Mutating a minibinder against D-alanyl-D-alanine dipeptidase

The target is D-alanyl-D-alanine dipeptidase from Micromonosporaceae.

Target sequence: MSLDESTDALVDVAASAPLTVAPGRHALLRFGVVQRLVVAQSLLPRSVRFVVVAGHDLRDATHLTGGAVDLTLFSVDGGLPAQLPCCHGDPVAPAAPRRLQSLIGALGAAGLVNDPRRWWHWSYGDSPWADTTGAAHARYGPVPRL

Starting binder sequence: MKEKAVVALFEADRRGSKTYIVDNAEQLINSRRLKLNEDLYFDGDKPLVLEAGEYDVYKLPYQGKLHLVITKR

A model of the two together, with the target as the first chain:
């Protein structure tokens, strides 16, 4: 896998887009990922909204580039699930299979790929994305500590 | 009054986008939804043409500039 490093900077998701970040979390993502999350949200029905849980994180080898994002759904009532993905062993997928399928469809249509072992983990422009889509280059390499 | 914006136009399949630096972006900046009965033309680093149709417009601040994400419905 070769890398053709993009100039997309890491941005604070909550400050840069009409996207929700989970309380107490600070999510940084490459701008191209943020743009695609906005596209995905535009494809979802009003009853299906997602929340960003994690982005760039030097403590996680799969979150080194700013290309990977952890997501979950708001509950039907608009609240957050009791257990959020990341940092924990086996978080339970939301008990909303149709709404989860809508999220999966929207994120895929926006060009993100899912990690088949982690339902909450999605990426764009990193190595898993390039491998899955057949792109000649990853677009995002690791971002060291700012 | 002339306002510039960086515009990412996403294709119908949403997997690809093209980026334009638009010199006269006022109508895009002032809209959340565009319903066009005819093609709309913008000048910039390269010509941007929005064909007739419906578009959603999202405004994202980035690096001190306004970036727009435009998707055709």
């Amino acid at each position: 896998m070769s890398l053709d490093e993009s100039t997309d900077a890491l941005v604070d998701v909550a400050a840069s887009a009409p996207l929700t970040v989970a309380p107490g979390r600070h999510a940084l993502l490459r701008f191209g990922v943020v743009q695609r999350l906005v596209v995905a949200q535009s494809l979802l029905p009003r009853s299906v909204r997602f929340v960003v849980v994690a982005g760039h994180d030097l403590r996680d080898a799969t979150h080194l580039t700013g290309g990977a994002v952890d997501l979950t759904l708001f509950s039907v009532d608009g609240g957050l699930p009791a257990q959020l993905p990341c940092c924990h062993g086996d978080p339970v997928a939301p008990a909303a299979p149709r709404r989860l399928q809508s999220l999966i469809g929207a994120l895929g249509a926006a060009g993100l790929v899912n990690d088949p072992r982690r339902w909450w983990h999605w990426s764009y422009g990193d190595s898993p994305w390039a491998d899955t889509t057949g792109a000649a280059h990853a677009r995002y390499g690791p971002v060291p500590r700012l | 009054m002339k306002e510039k914006a960086v515009v990412a136009l996403f294709e119908a399949d949403r997997r690809g986008s093209k980026t334009y630096i638009v010199d006269n972006a006022e109508q895009l900046i002032n809209s959340r939804r565009l319903k066009l009965n005819e093609d709309l033309y913008f000048d910039g680093d390269k010509p941007l043409v929005l064909e007739a149709g419906e578009y959603d417009v999202y405004k994202l601040p980035y690096q001190g500039k306004l970036h727009l994400v435009i998707t055709k419905r």

Every structure and outcome here is a computational prediction, untested by experiment.

1. The first mutant is Y58F+T71V. Binder Y58 rests against V38 and S42 on a target helix, and T71, on the neighboring strand, against target V39. The mutant is predicted to bind more tightly than the starting design and becomes the parent. F58 keeps the same partners, V71 adds target S42, and binder D56 gains a hydrogen bond to that serine, while binder R14 leaves V39. Each mutation removes a hydroxyl, which probably suits the valine-rich surface, though their contributions cannot be separated.

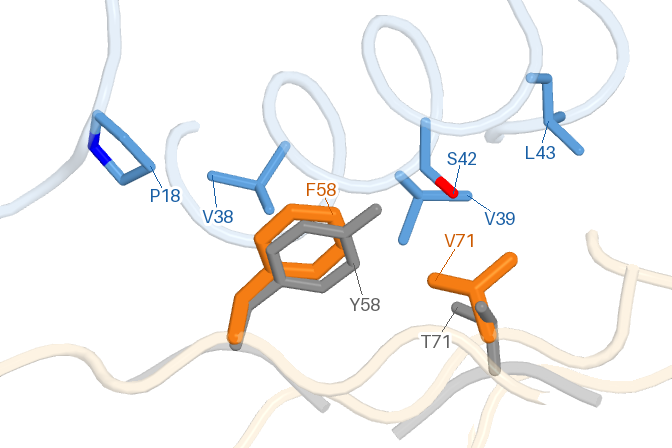
Y58F+T71V beside target V38, V39 and S42, with old side chains gray, new ones orange and target residues blue. In every panel, a dashed line is a polar contact in that particular model; a bond that most other predictions lack is treated as absent in the text.

2. In F10K+R15H, the phenylalanine being replaced lies on the first strand against target R36 and V39, and R15, on the second, makes a backbone hydrogen bond to R36. This binder should bind far less avidly than the parent. The pose shifts, taking K10 to target L43 and H15 to a backbone hydrogen bond with target R139. A lysine may sit poorly beside the positive R36, but either mutation could be responsible.

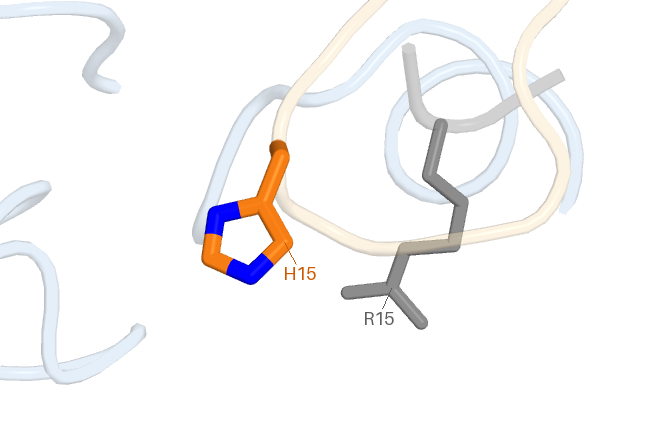
R15H, with the old binder laid onto the new pose and no target residue near enough to draw.

3. F10W enlarges the ring that touches target R36 and V39. The modelled complex is about as stable as the parent's, so F10 stays. Tryptophan keeps both partners and reaches target A110. There seems to be room for a larger ring, although the added contact brings no clear benefit.

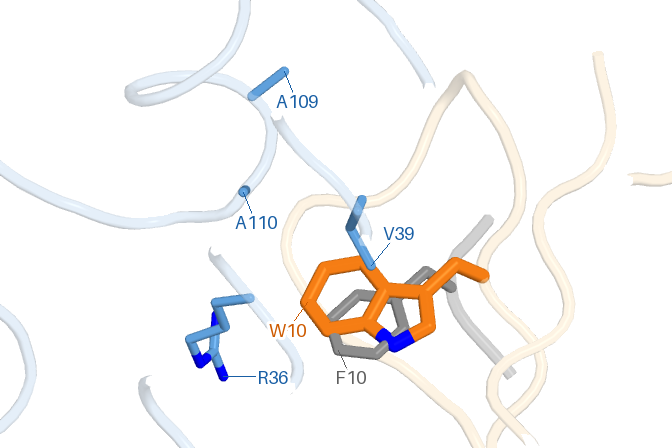
F10W among target R36, V39, A109 and A110.

4. R15K changes the residue whose backbone bonds to target R36, while keeping its charge. In the prediction it performs on par with the parent and is not kept. K15 only grazes R36, suggesting that neither the arginine nor that hydrogen bond is essential.

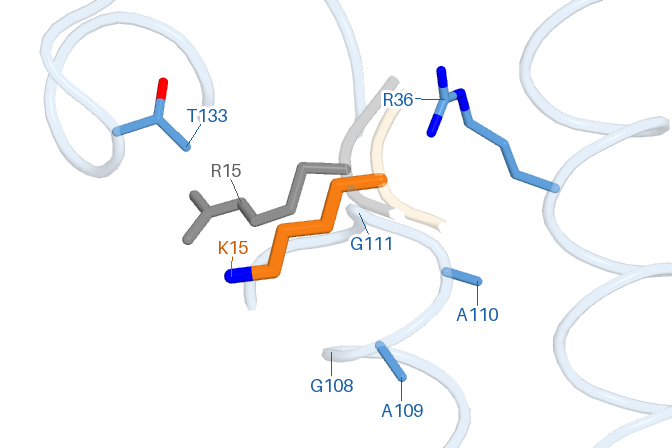
R15K near target R36 and G108 to G111.

5. S17T+H67M alters a second-strand serine that brushes target R36 and a last-strand histidine that leans on target F31. Predicted affinity turns out lower, and the parent stands. T17 and M67 touch what their predecessors did, while binder R15 loses its backbone bond to R36. Mutant 4 tolerated that loss, so the contacts do not explain the drop.

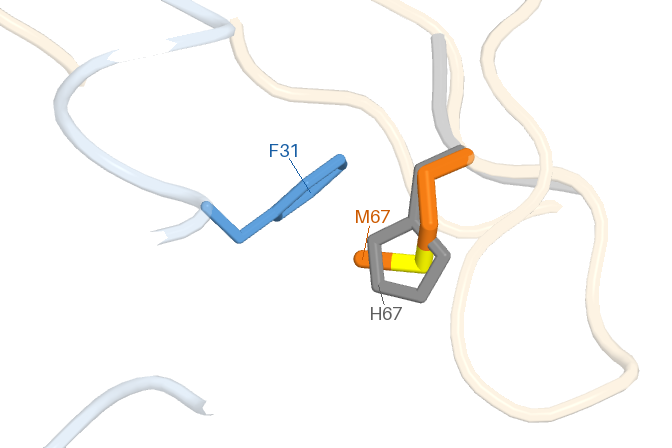
H67M beside target F31.

6. In A8D+L60K, the original A8 makes only glancing contact with target Q35, whereas L60 nestles among target A17, F31, Q35 and V38. The binder is expected to be far looser than the parent and is dropped. It cannot be placed reliably on the target. Burying a charge in the leucine's largely nonpolar site is a plausible cause, though the aspartate may contribute.

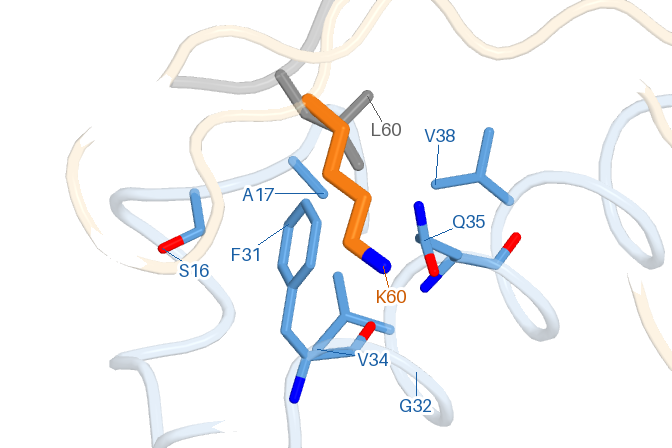
L60K laid onto the parent's pose, among target A17, F31, Q35 and V38.

7. D23E lengthens an acidic second-strand residue that has no lasting contact with the target. The variant is predicted to bind about as tightly as the parent, which is retained. E23 also stays clear of the target, as fits a position outside the interface. Binder R15's backbone bond to target R36 disappears, again at no evident cost.

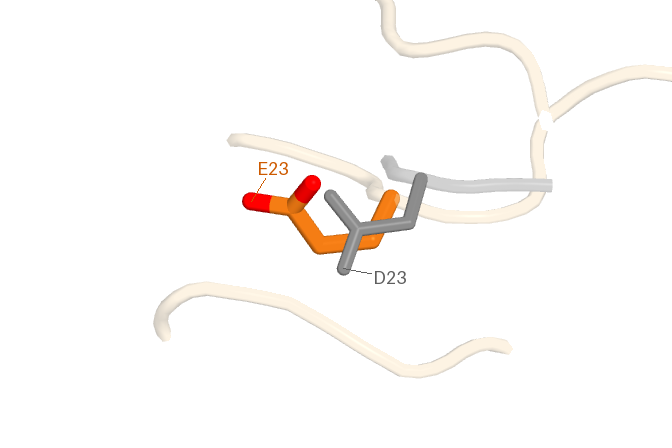
D23E, with no target residue near enough to draw.

8. R15Y+H67M replaces the arginine bonded through its backbone to target R36 and the histidine against target F31. This mutant should bind less avidly than the parent and is set aside. Y15 lies on target G108 and A109, M67 touches target M1 as well as F31, and binder I21 meets target L3, while V71 loses target S42. New contacts need not mean a better design. H67M, shared with mutant 5, is a suspect, but is never tested alone.

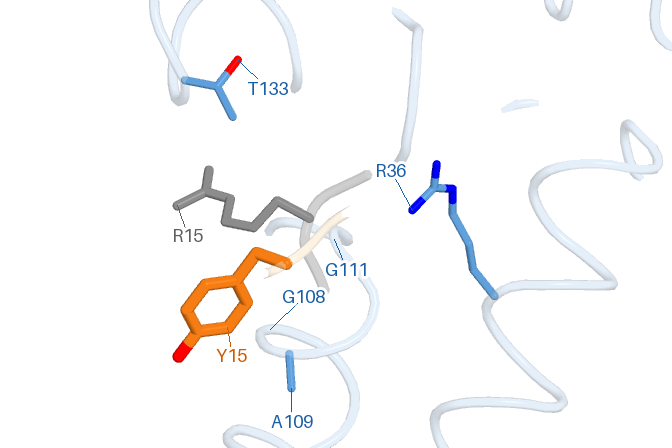
R15Y near target R36, G108 and A109.

9. L60K+R73H changes the leucine seated among target A17, F31, Q35 and V38, along with the terminal arginine that skims target S42. The complex is computed to be far less stable, and the parent is unchanged. No dependable pose emerges. Since L60K gives the same result with two different companions, losing the leucine to a charged residue is the likeliest cause.

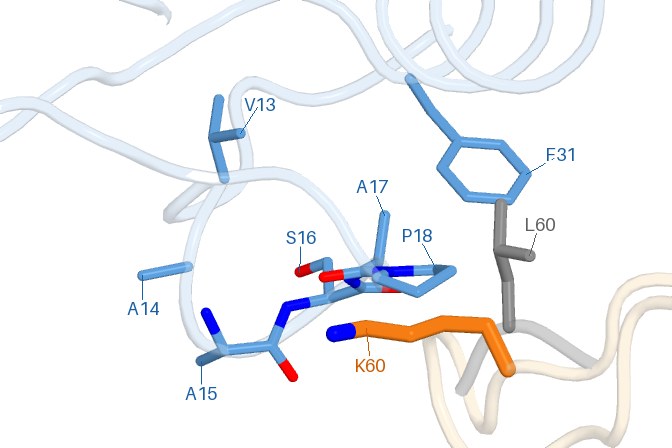
L60K laid onto the parent's pose, near target S16, A17, P18 and F31.

10. F10E+R73K swaps the ring on target R36 and V39 and the arginine at the edge of target S42. Its predicted performance is far worse than the parent's, so neither mutation is kept. E10 forms a salt bridge with R36 and still touches V39, and K73 hydrogen-bonds to the S42 backbone, while binder R15 loses its bond to R36. These polar pairings look attractive, but they compete with water and probably cannot repay the loss of the ring.

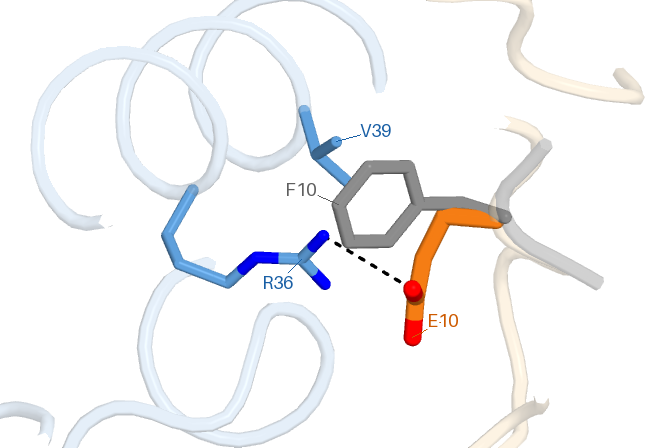
F10E beside target R36 and V39.

11. F10Y+Y62I adds a hydroxyl to the ring on target R36 and V39, and replaces a tyrosine that contacts target A9, V11 and F31 and hydrogen-bonds to the A9 backbone. Computed affinity turns out far lower, and the mutant is discarded. The binder docks differently, with Y10 grazing target Q41, S42 and L43, and I62 grazing R36. Isoleucine lacks tyrosine's reach and hydroxyl, which may release that end of the interface, though F10Y could share the blame.

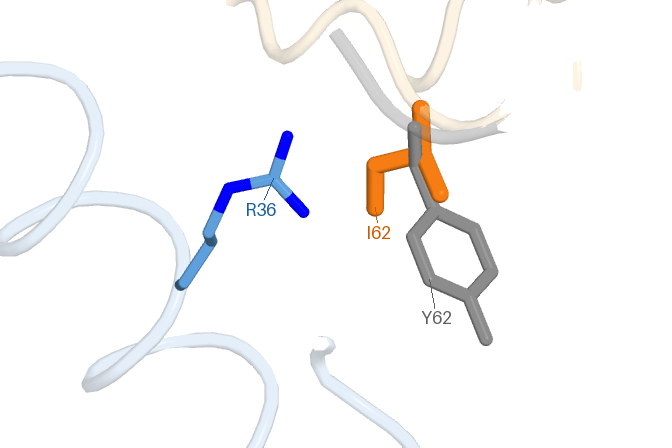
Y62I near target R36, with the old binder laid onto the new pose.

12. F58N+V71F revisits the phenylalanine on target V38 and S42 and the valine on target V39 and S42. The prediction is a far looser binder, leaving the parent in place. No convincing pose is found. Asparagine gives up nonpolar surface and a phenylalanine at 71 may crowd the helix, so either could spoil the fit.

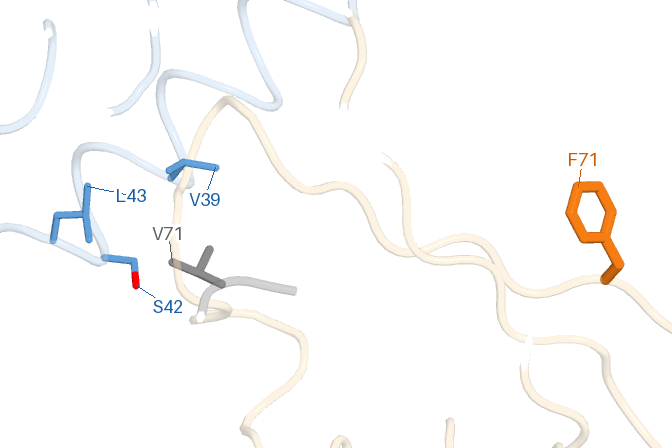
V71F laid onto the parent's pose, beside target V39, S42 and L43.

13. F10L+F58M trades two rings for aliphatic side chains, one ring lying on target R36 and V39 and the other on V38 and S42. The variant is predicted to bind far less tightly and is not kept. L10 retains only V39, and M58 touches V38 and V39. Binder R14 picks up target A109 and A110, R15 switches its backbone bond from target R36 to Y124, and V71 leaves S42. Hydrophobicity alone seems insufficient at one or both positions.

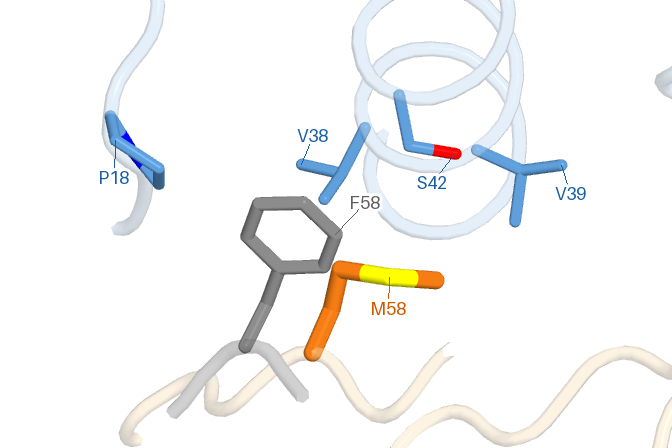
F10L+F58M, showing position 58 near target P18, V38, V39 and S42.

14. F10I changes only the ring against target R36 and V39. This binder should bind far less avidly than the parent, so F10 remains. I10 touches target Q35 and V39 but not R36, and both binder D56's hydrogen bond and V71's contact with target S42 vanish. Here position 10 is isolated. Together with the tolerated tryptophan, the result suggests that a broad, flat side chain seats the binder in a way a branched one cannot.

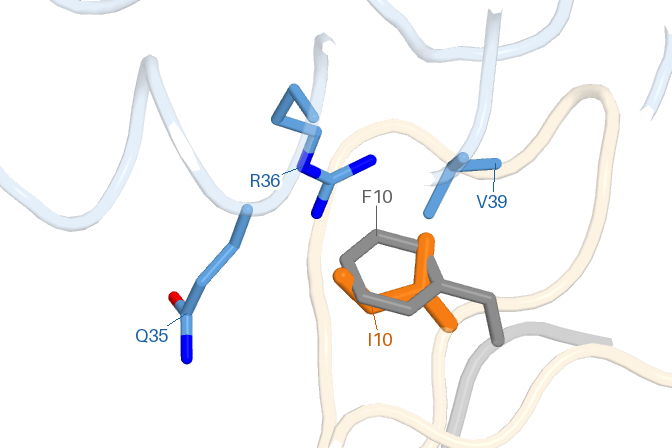
F10I beside target Q35, R36 and V39.

15. R15K+L40S pairs a change at the residue backbone-bonded to target R36 with one at a fourth-strand leucine that makes no steady target contact. The modelled complex is about equally stable, and the parent carries on. K15 keeps the backbone bond this time and touches target G111, S40 stays off the interface, and binder V71 loses target S42. Both positions appear to tolerate these substitutions.

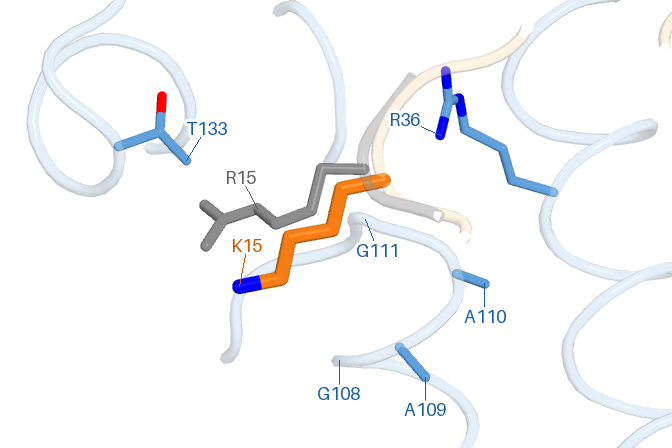
R15K near target R36, A110 and G111.

16. F10Y+L60Y puts tyrosines in place of the ring on target R36 and V39 and the leucine among target A17, F31, Q35 and V38. It performs far worse than the parent in the prediction and is dropped. Its placement on the target is uncertain. Tyrosine may be too bulky for the leucine's site, but F10Y also appears in mutant 11, so its hydroxyl is suspect too.

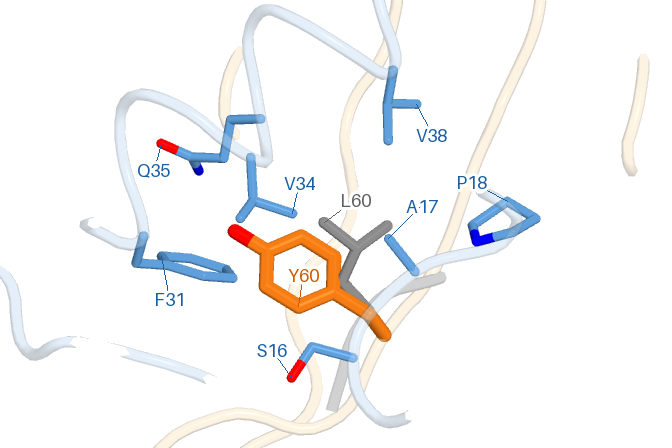
L60Y laid onto the parent's pose, among target A17, F31, Q35 and V38.

17. S17F replaces the small serine that brushes target R36. Predicted affinity turns out higher, and this mutant becomes the parent. F17 spreads over target Q35, R36 and V39. Binder F10 exchanges R36 for target A110, and R15 gains target A109 and G111. The new ring probably covers helix surface that serine was too small to reach, including the nonpolar stems of the glutamine and arginine.

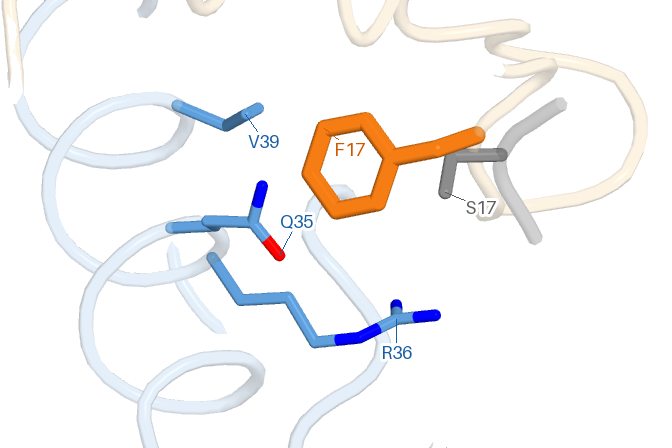
S17F against target Q35, R36 and V39.

18. F17D+T19I changes that ring on target Q35, R36 and V39, plus a threonine on the same strand with no steady target contact. The binder is expected to be far looser than the parent and is not kept. D17 makes a salt bridge with R36, and I19 stays off the target. Binder F10 returns from target A110 to R36, R15 loses target G111, and D56 no longer packs against target S42. As in mutant 10, trading a ring for a salt bridge is the probable cost.

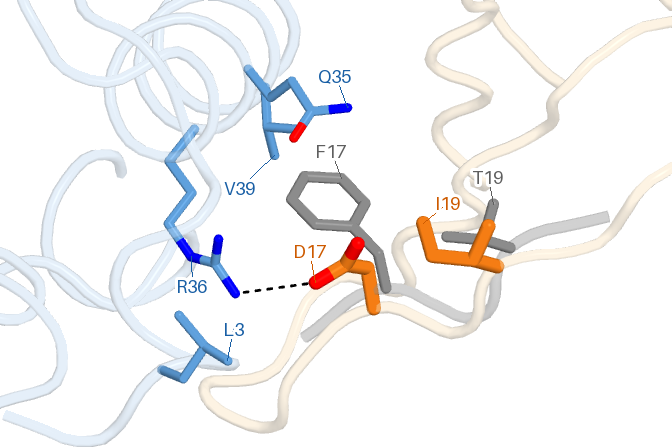
F17D+T19I with target L3, Q35, R36 and V39.

19. T19N changes only that threonine, which has no regular partner on the target. The variant is predicted to bind about as tightly as the parent, so T19 stays. N19 likewise makes no steady contact. This supports, without proving, the view that position 17 drove the result in mutant 18.

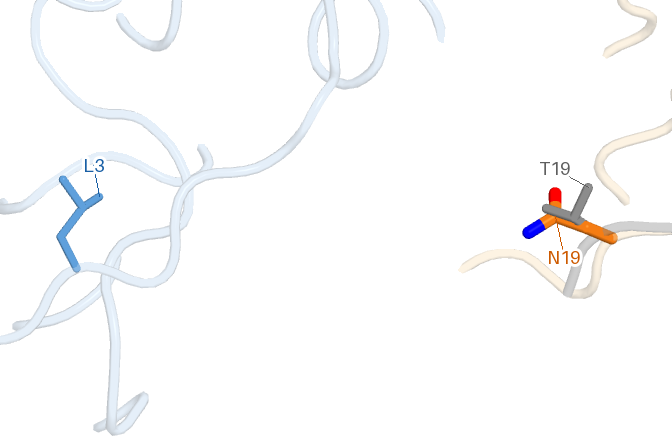
T19N near target L3.

The best design carries S17F+Y58F+T71V. It is predicted to bind far better than the starting binder, with a confidently modelled interface.

Final binder sequence: MKEKAVVALFEADRRGFKTYIVDNAEQLINSRRLKLNEDLYFDGDKPLVLEAGEYDVFKLPYQGKLHLVIVKR

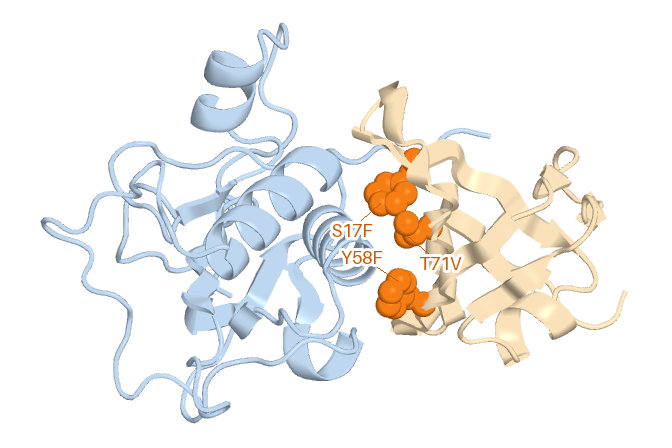
The final complex, with the target pale blue, the binder pale orange and side chains that differ from the start as orange spheres.

The predictions favor a binder that covers the target's helix from F31 to S42 with well-fitted nonpolar side chains. The clearest evidence is for large rings at binder positions 10 (phenylalanine or tryptophan) and 17 (phenylalanine), around target R36 and V39. They also favor F58 with V71 over target V38, V39 and S42, and L60 between target A17, F31 and V38, although these are tested only in double mutants. Binder Y62 and H67, beside target F31, are best left alone on similar evidence. Hydrogen bonds from binder D56 and R73 to target S42 line the edge of the interface. Position 15 accepts arginine or lysine, and positions 19, 23 and 40 show some freedom.

The predictions argue against a charge or a bulky ring at 60, a branched aliphatic residue at 10, and giving up either ring at 10 or 17 for a salt bridge to target R36.